User: The target is PTS transporter subunit EIIB from Klebsiella pneumoniae.

Target sequence: MNYNEIAEKIIHEVGGAKNIDNVYNCMTRLRFELKNESLANDEKIKSISGVTGIVRQGGAVSINHW

Starting antibody Fv, numbered sequentially along each chain: VH: QVQLQESGPGLVKPSETLSLTCTVSGGSISSGYSLLGWIRQPPGKGLEWIGSITRFGSADYNPSLKSRVTISVDTSKNQFSLKMNSMTAADTAVYYCARFVLIVLEDNPNKLYEAIDYWGQGTLVTVSS VL: QSALTQPPSVSGAPGQRVAISCTGSSAKIIAGDDFHWYQQLPRTAPKLLIYGNDKRASGVPDRFSGSQSGTSASLVITGLQPEDEADYFCQSFDLNAGAYVFGTGTKVTVL

Computed backbone of the complex, before any changes:
């Protein structure tokens, strides 16, 4: 499993760097503060191999992965 | 040193399809962050983003062009391509392929910057009967 | 149009200062704080000059500086030199349309 590859796919599906105010990487979780949350498509994100969950809470979108 | 080179016909007849290929040399499009794009510039005018594609094949398009544009990537050939249907005289332009880079700075590692750092030399495409 | 507006041209003598504005029509057209600038020398491809509003790309002299305020950005060239004669484009992202947007372009003439 290439963890850089999973993060790259997740970054794209949340709208890319241009849509990201901040990203926090904590082991198996990426937490995004997005400029426009509607650019993040939950179904596309969940379909990424290695993604185990998505949580929208506290003004952020968090994606869990292996 | 990474270099990008456009190839394809310089003359296209009205209503026909433009097909361009960008060949990347001096670096692999399969390694590291790689977002690949097409931008055009009508003679004496400004720049217009056509679309972009990830090395995994996920593409985004300018909404004004989306109905007639397809971008694809072939990582085994280190190439990506543009097809644009229904060409008209208004589509006469220099077409650039480009590579975006992802920049992370030590003093703010949670902020990602994305900018176009590599441009091809451009190829003039004229649409004329 | 939803383009980023720039003056068509600016000019200055060698050694002088020029400034180029880049103005969006609304916050929805601009991706918040992130403007990029490209220099296009005559008959060449554009080259990244400034990214992230005020960060100079590798090899760019410190006489080039950028800033951002609200929906507007500015590129400043101090100590203007003959080789700075070029077209300059700002670029941002339209969050509503999902499109990269370039400015209308500014021709810098060195007198």
């Amino acid at each position: 499993m290439n963890y850089n590859e999973i993060a790259e796919k997740i970054i794209h599906e949340v709208g890319g760097a241009k849509n990201i105010d901040n990203v926090y990487n904590c082991m198996t979780r990426l937490r995004f503060e997005l400029k426009n949350e509607s650019l993040a498509n939950d179904e596309k994100i969940k379909s990424i191999s290695g993604v185990t969950g998505i949580v929208r809470q506290g003004g952020a979108v968090s994606i869990n992965h292996w | 040193q990474v270099q990008l080179q456009e190839s394809g016909p310089g003359l296209v007849k009205p209503s026909e399809t433009l097909s361009l290929t960008c060949t990347v040399s001096g670096g692999s499009i399969s390694s590291g962050y790689s977002l690949l794009g097409w931008i055009r510039q009508p003679p004496g005018k400004g720049l217009e983003w056509i679309g972009s594609i990830t090395r995994f094949g996920s593409a985004d398009y300018n909404p004004s062009l989306k109905s007639r544009v397809t971008i694809s990537v072939d990582t085994s050939k280190n190439q990506f391509s543009l097809k644009m249907n229904s060409m008209t005289a208004a589509d006469t332009a220099v077409y650039y392929c480009a590579r975006f880079v992802l920049i992370v700075l030590e003093d703010n590692p949670n902020k990602l910057y994305e900018a176009i750092d590599y441009w091809g030399q451009g190829t003039l495409v004229t649409v004329s009967s | 149009q939803s383009a980023l507006t720039q003056p068509p041209s600016v000019s200055g003598a060698p050694g002088q200062r020029v400034a180029i504005s880049c103005t969006g029509s609304s916050a929805k057209i601009i991706a918040g704080d992130d403007f990029h600038w490209y220099q296009q020398l005559p008959r060449t491809a554009p080259k990244l000059l400034i990214y992230g509003n005020d960060k100079r790309a590798s090899g760019v002299p410190d006489r080039f500086s950028g800033s951002q305020s609200g929906t507007s950005a500015s590129l400043v060239i101090t100590g203007l030199q003959p080789e700075d004669e070029a077209d300059y484009f700002c670029q941002s992202f339209d969050l509503n349309a999902g499109a990269y947007v370039f400015g209308t372009g500014t021709k810098v003439t060195v007198l």

Advisor: All structures and binding effects here are computed predictions, not measurements.

User: The first mutant combines heavy K111D and light A31Y. Heavy Lys111 hydrogen-bonds to the target's Ile20 backbone and lies near target Lys35, which light Ala31 grazes. How well does it bind?

Advisor: Probably less well than the start, which remains the running best. Heavy Asp111 only brushes target Asp21 and Asn22, and light Tyr31 makes no lasting contact. Heavy Glu114 trades target Ala17 for a salt bridge with target Lys18. Losing the hydrogen bond may outweigh relieving the repulsion between lysines, but neither mutation is isolated.

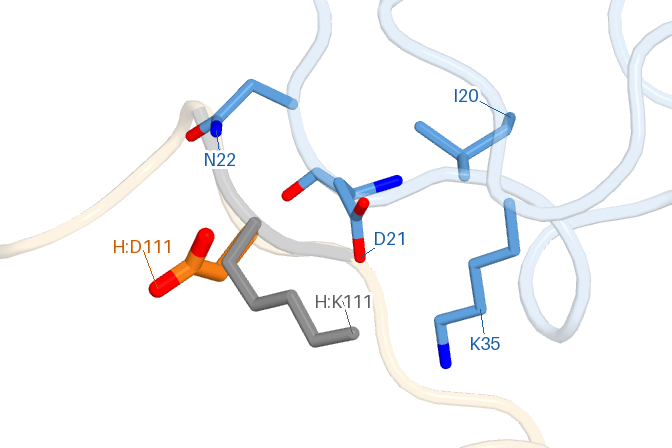
Heavy K111D, with the old side chain gray, the new one orange, and target Ile20, Asp21, Asn22 and Lys35 blue. The close-ups each come from a single predicted structure, whose polar contacts are dashed; the text counts only contacts that most of the models share.

User: Light Phe93 rests against target Lys18. Is light F93K predicted to strengthen or weaken binding?

Advisor: It is predicted to weaken it greatly and is dropped. No reliable pose emerges, so new contacts are unknown. Plausibly, an added positive charge beside target Lys18 repels it.

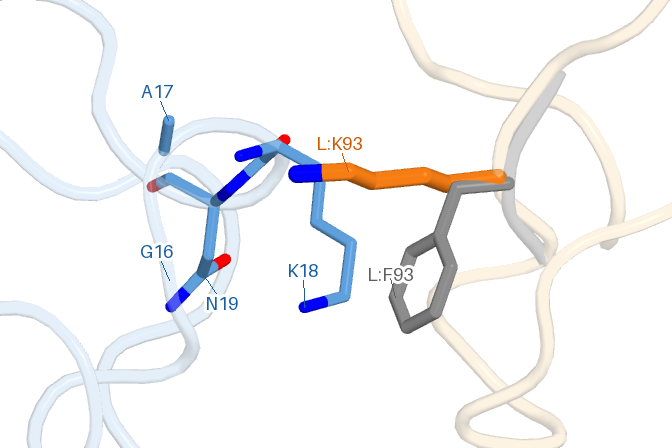
Light F93K, overlaid on the earlier pose, with target Gly16 through Asn19.

User: Light Gly32 grazes target Lys35. Estimate whether light G32H improves, impairs or maintains binding.

Advisor: It likely maintains binding, so glycine stays. The histidine finds no stable partner, and heavy Leu112 loses contact with target Ile11 at no apparent cost.

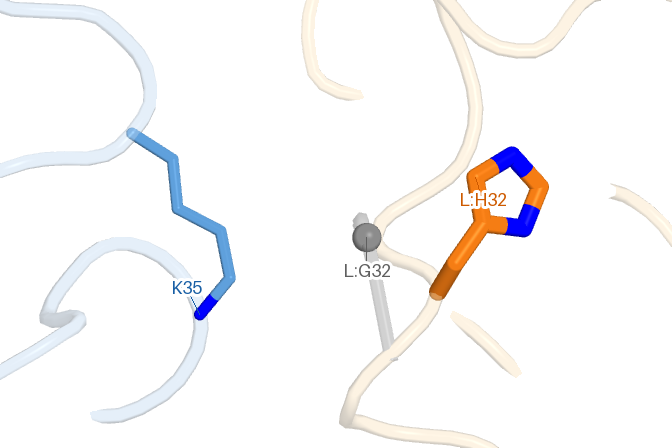
Light G32H with target Lys35.

User: Heavy Arg55 forms a salt bridge with target Glu8. Does the antibody bind better with heavy R55Y?

Advisor: Yes, it is predicted to, and this becomes the running best. Heavy Tyr55 lies against target Lys9, while heavy Tyr33 gains packing with target Ile11 and His12 and a hydrogen bond to the latter. Heavy Ser34 loses its backbone bond to target Glu8, and heavy Phe56 leaves target Glu5 and Glu8. A neutral ring may suit the lysine's hydrocarbon stem and help the loops settle against this helix.

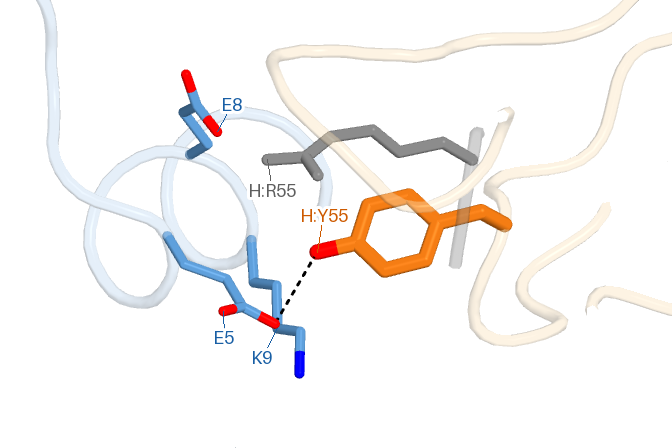
Heavy R55Y with target Glu5, Glu8 and Lys9.

User: Heavy Asp117 has no persistent target contact. Is heavy D117A predicted to bind more strongly?

Advisor: No, it appears comparable and is not kept. Alanine also stays clear of the target, which probably explains why.

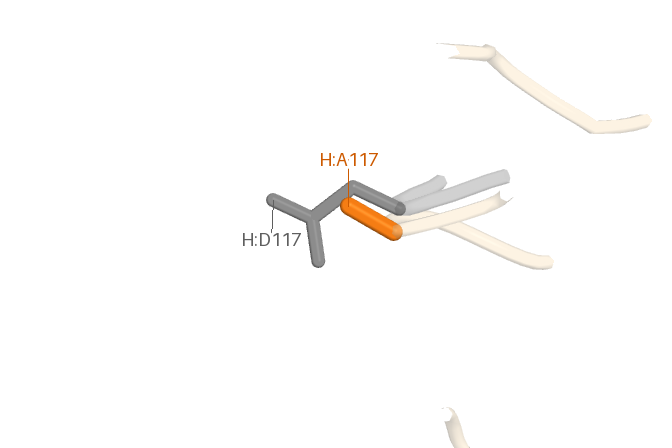
Heavy D117A, with no target residue close enough to draw.

User: Heavy Tyr55 touches target Lys9, and light Gly32 now has no regular partner. After heavy Y55R and light G32K, how well does the antibody bind?

Advisor: Probably less well, so neither is kept. Light Lys32 makes no stable contact. Heavy Arg55 regains its salt bridge to target Glu8, and heavy Ser34 and Phe56 recover their old contacts, while heavy Tyr33 loses its new ones. Undoing the earlier gain is the likely cause.

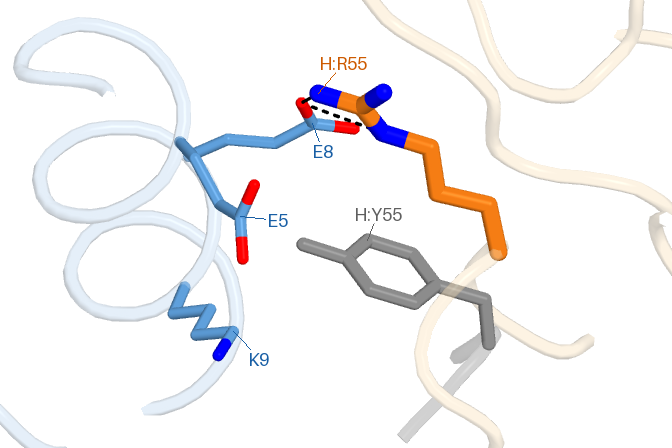
Heavy Y55R with target Glu5, Glu8 and Lys9.

User: Neither heavy Phe100 nor light Phe35 consistently touches the target. Does heavy F100W with light F35V strengthen or weaken binding?

Advisor: The pair is predicted to strengthen it, and both join the running best. Neither new residue engages the target, but heavy Glu114 gains a hydrogen bond to the target's Ala17 backbone. Repacking within the antibody may reposition heavy CDR3, though neither mutation can be credited alone.

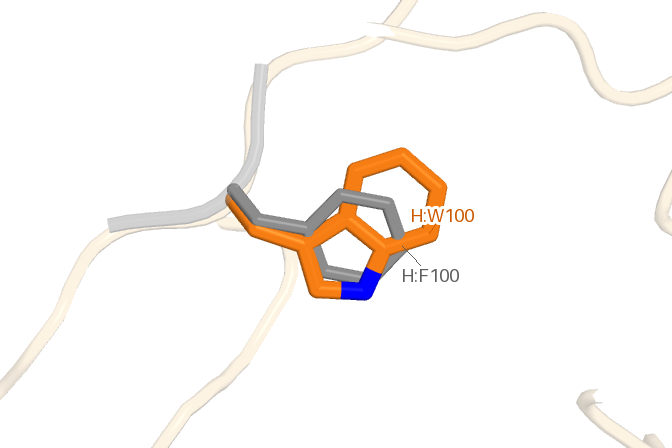
Heavy F100W, with no target residue within drawing range.

User: Heavy Asn110 bonds backbone to backbone with target Val23 and touches target Tyr24. Heavy Leu112 nestles among target Tyr3, Ile11, Ala17 and Val23. Estimate the effect of heavy N110A with heavy L112F.

Advisor: They likely impair binding severely and are dropped. Heavy Ala110 keeps the backbone bond but loses target Tyr24. Heavy Phe112 exchanges target Tyr3 for Ile20, and heavy Glu114 loses its bond to target Ala17. The ring may fit this hydrophobic patch poorly, but either mutation could contribute.

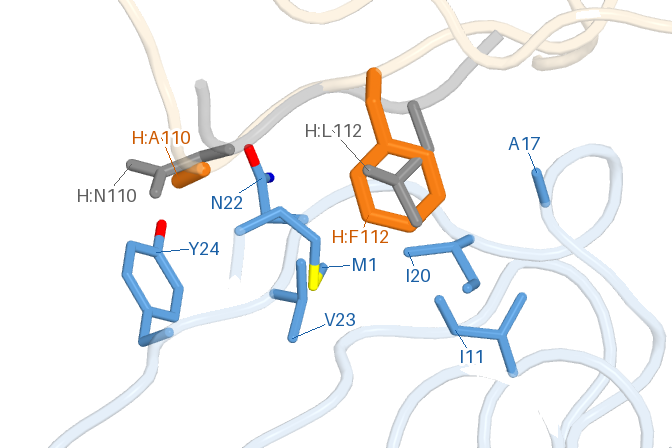
Heavy L112F and N110A with target Ile11, Ala17, Ile20, Val23 and Tyr24.

User: Light Asp33 brushes target Lys35, and light Tyr100 both packs against and hydrogen-bonds to target Lys18. Is binding better with light D33N and Y100D?

Advisor: No, predicted binding is about the same, and the running best stands. Light Asn33 still brushes target Lys35, light Asp100 disengages, and light Leu95 picks up target Asn19. The tyrosine's contacts seem dispensable or compensated here.

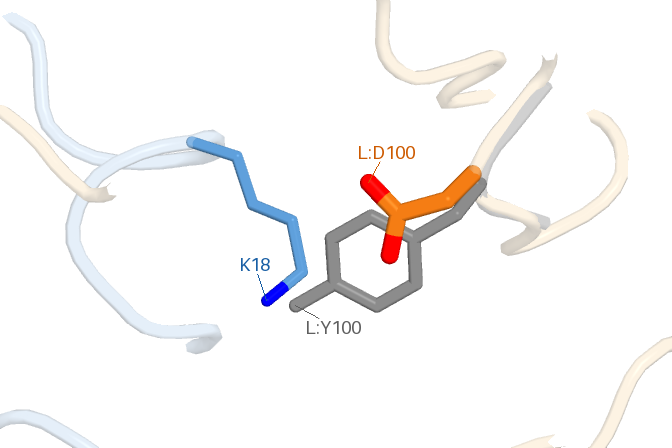
Light Y100D with target Lys18.

User: Light Gly32 again grazes target Lys35 in the running best. Is light G32K alone predicted to bind more strongly?

Advisor: No, it appears comparable and is not kept. Light Lys32 gains a backbone hydrogen bond with target Lys35, which may do little more than replace a bond to water.

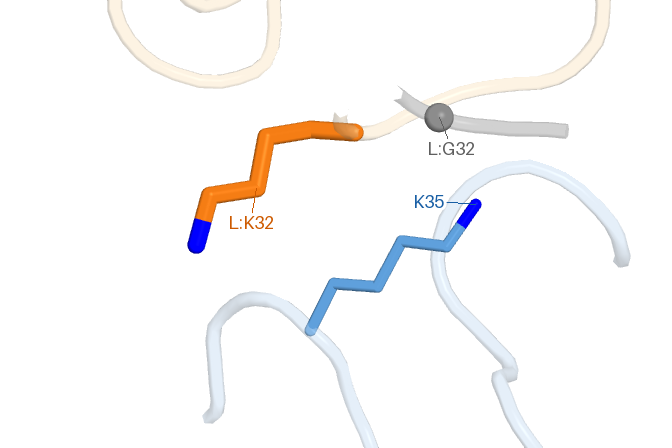
Light G32K with target Lys35.

User: Heavy Leu102 skims target Tyr3, Ile11 and Ala17, while heavy Asn110 holds target Val23 and Tyr24. After heavy L102G and N110I, how well does the antibody bind?

Advisor: Probably far less well, so both are dropped. Heavy Gly102 loses contact, and heavy Ile110 keeps the backbone bond but leans on target Val23 instead of Tyr24. The pose shifts: heavy Tyr33 leaves target Ile11 and His12, heavy Ser58 takes up that histidine, and heavy Pro109 meets target Asn22. Glycine may loosen the loop, or branched isoleucine may distort it.

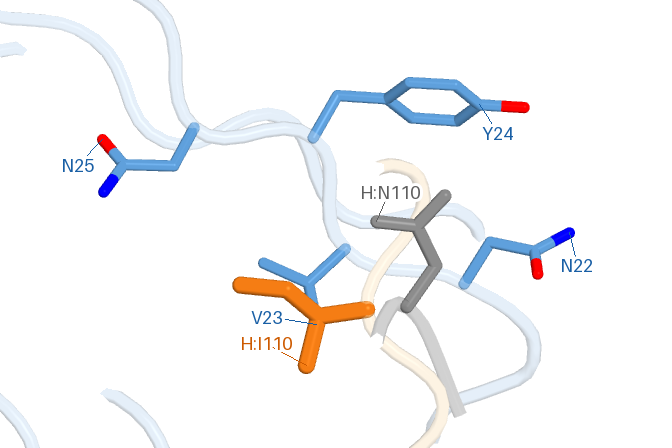
Heavy N110I with target Asn22, Val23, Tyr24 and Asn25.

User: Heavy Tyr55 rests on target Lys9, and heavy Val104 grazes target Met1 and Tyr3. Do heavy Y55R and V104T together strengthen or weaken binding?

Advisor: They are predicted to weaken it and are not kept. Heavy Thr104 has no lasting contact. Heavy Arg55 again pairs with target Glu8 as heavy Tyr33 releases target Ile11 and His12. The repeated pattern suggests the reversion matters, though threonine may contribute.

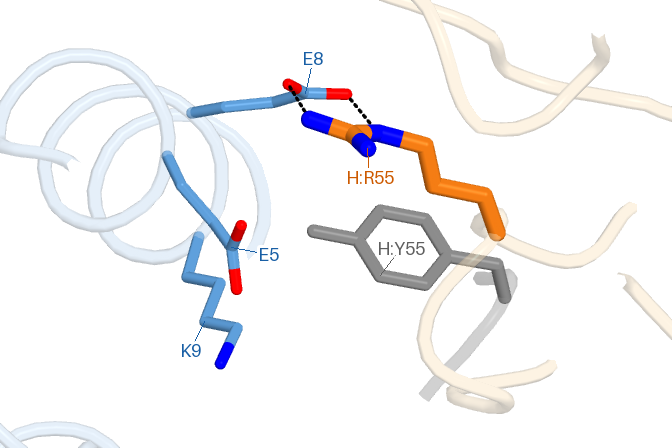
Heavy Y55R beside target Glu5, Glu8 and Lys9.

User: Heavy Asn110 contacts target Tyr24 and the target's Val23 backbone. Estimate the effect of heavy N110G alone.

Advisor: It likely maintains binding, so asparagine stays. Glycine loses target Tyr24 but keeps the backbone bond, which needs no side chain. Heavy Tyr33 also loses target Ile11 and His12, perhaps offset by heavy Ser34 bonding to target Glu8 and heavy Ser58 touching target His12.

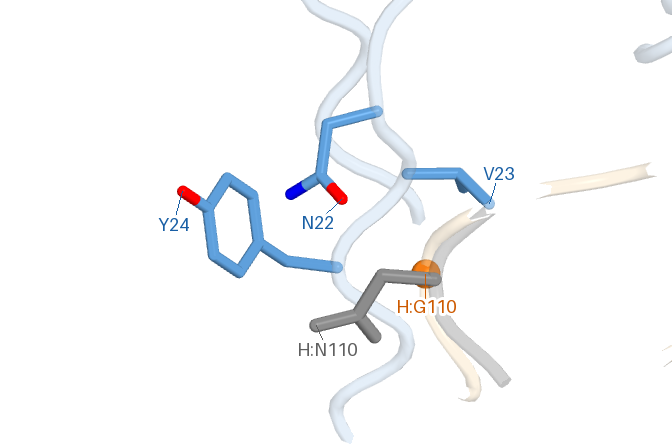
Heavy N110G with target Asn22, Val23 and Tyr24.

User: Light Phe93 lies against target Lys18. Does the antibody bind better with light F93I?

Advisor: No, predicted binding is worse, and phenylalanine stays. Isoleucine still touches target Lys18, but heavy Tyr33 loses target Ile11 and His12, while heavy Tyr55 and Phe56 engage target Glu8 and heavy Ser58 meets target His12. A flat ring may support the lysine better than a branched side chain does.

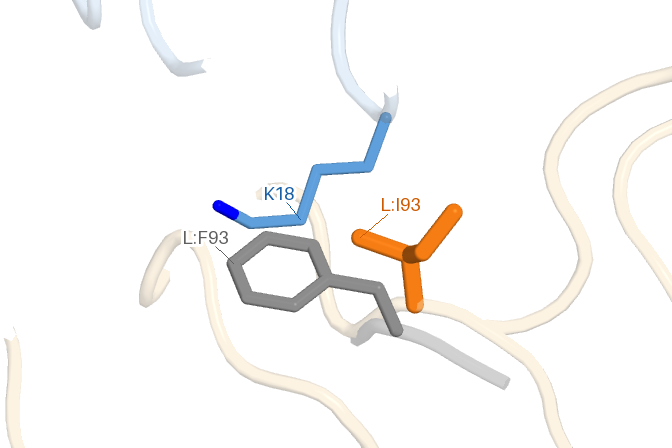
Light F93I with target Lys18.

User: Heavy Tyr113 only brushes target Ala17. Is heavy Y113P predicted to bind more strongly?

Advisor: No, it appears to bind far more weakly and is dropped. Proline has no stable target contact, heavy Lys111 bonds to the target's Asp21 backbone, and heavy Ser58 replaces heavy Tyr33 at target His12. Proline restricts the backbone and lacks an amide hydrogen, so it may deform the loop beside heavy Leu112.

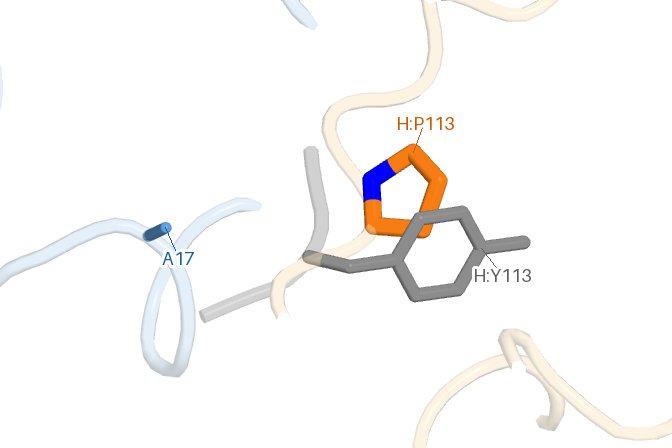
Heavy Y113P with target Ala17.

User: After heavy Y113F, at that same glancing contact with target Ala17, how well does the antibody bind?

Advisor: Probably about as well as before, so tyrosine stays. Phenylalanine makes the same faint contact, suggesting the hydroxyl adds little.

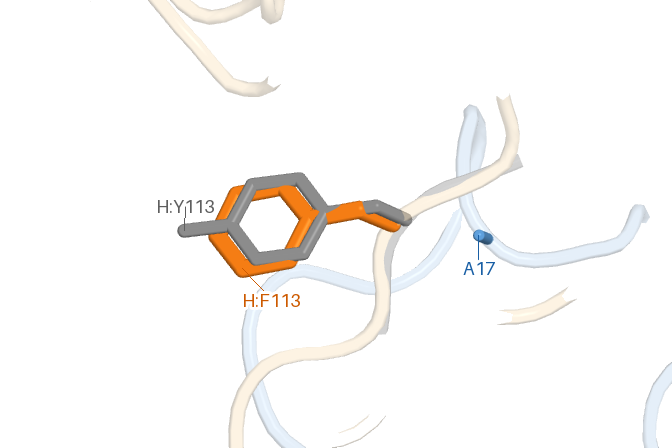
Heavy Y113F with target Ala17.

User: Heavy Tyr55 touches target Lys9, and light Phe93 touches target Lys18. Does heavy Y55R with light F93H strengthen or weaken binding?

Advisor: Neither; predicted binding stays about the same, and the running best stands. Light His93 keeps the contact with target Lys18. The pose shifts, heavy Arg55 restores the earlier contacts around target Glu8, and heavy Tyr33 releases target Ile11 and His12. Since the other mutants with this reversion fare worse, histidine may compensate, but the contacts do not show how.

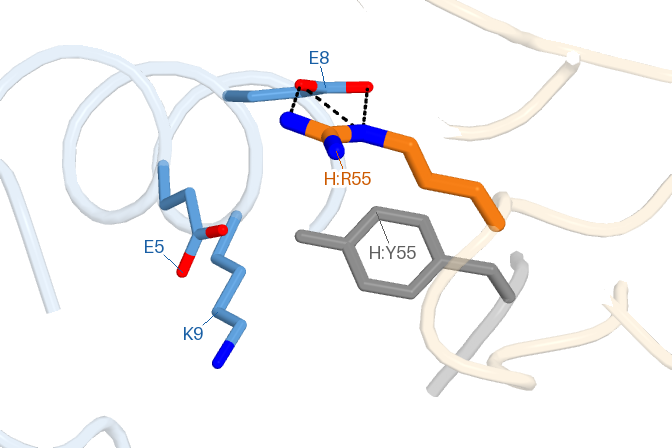
Heavy Y55R near target Glu5, Glu8 and Lys9.

User: Heavy Leu112 sits among target Tyr3, Ile11, Ala17 and Val23. Estimate whether heavy L112Y improves, impairs or maintains binding.

Advisor: It likely impairs binding severely and is dropped. Tyrosine loses target Tyr3 while keeping the others. Heavy Lys111 bonds to the target's Ile20 backbone, and heavy Tyr33 leaves target Ile11 and His12. An aromatic ring seems too bulky for this patch, consistent with the mutant containing heavy L112F.

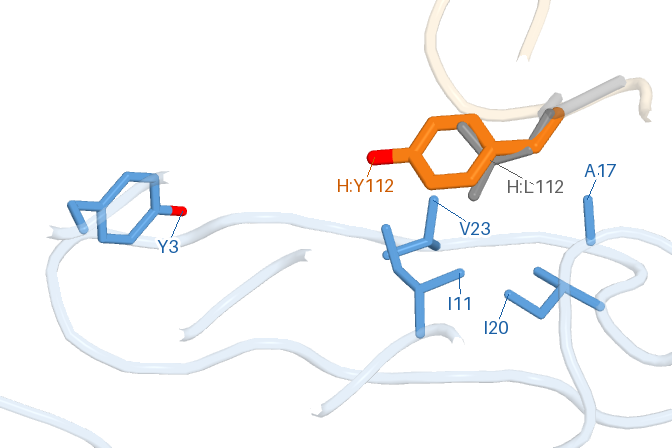
Heavy L112Y with target Tyr3, Ile11, Ala17, Ile20 and Val23.

User: Which design is best overall?

Advisor: The one carrying heavy R55Y, heavy F100W and light F35V. It is predicted to bind better than the start, with moderate confidence in the modelled interface.

Final sequence: VH: QVQLQESGPGLVKPSETLSLTCTVSGGSISSGYSLLGWIRQPPGKGLEWIGSITYFGSADYNPSLKSRVTISVDTSKNQFSLKMNSMTAADTAVYYCARWVLIVLEDNPNKLYEAIDYWGQGTLVTVSS VL: QSALTQPPSVSGAPGQRVAISCTGSSAKIIAGDDVHWYQQLPRTAPKLLIYGNDKRASGVPDRFSGSQSGTSASLVITGLQPEDEADYFCQSFDLNAGAYVFGTGTKVTVL

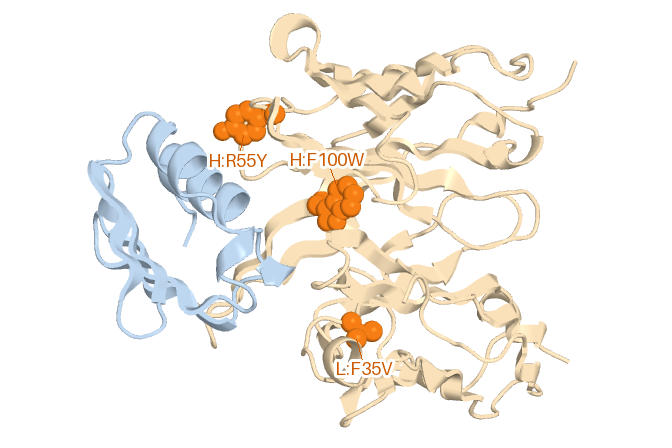
The whole final complex, with the target pale blue, the antibody pale orange, and side chains that differ from the start as orange spheres.

User: What does this target want from a binder?

Advisor: The predictions favor leucine at heavy 112, in the hydrophobic patch of target Tyr3, Ile11, Ala17 and Val23. Along the helix they favor heavy Tyr55 against target Lys9, with heavy Tyr33 and Phe56 around target His12. Target Lys18 appears to prefer a flat ring at light 93. Heavy Trp100 and light Val35 are favored together, apparently as indirect support.

Heavy 110 pairs with target Val23 through its backbone and accepts asparagine or glycine, while heavy 113 accepts tyrosine or phenylalanine. Histidine or lysine at light 32 changes little.

The predictions most strongly disfavor a bulky ring at heavy 112, lysine at light 93, proline at heavy 113, and heavy L102G with N110I. They also count against isoleucine at light 93, heavy K111D with light A31Y, and, in most combinations, arginine at heavy 55, despite its salt bridge.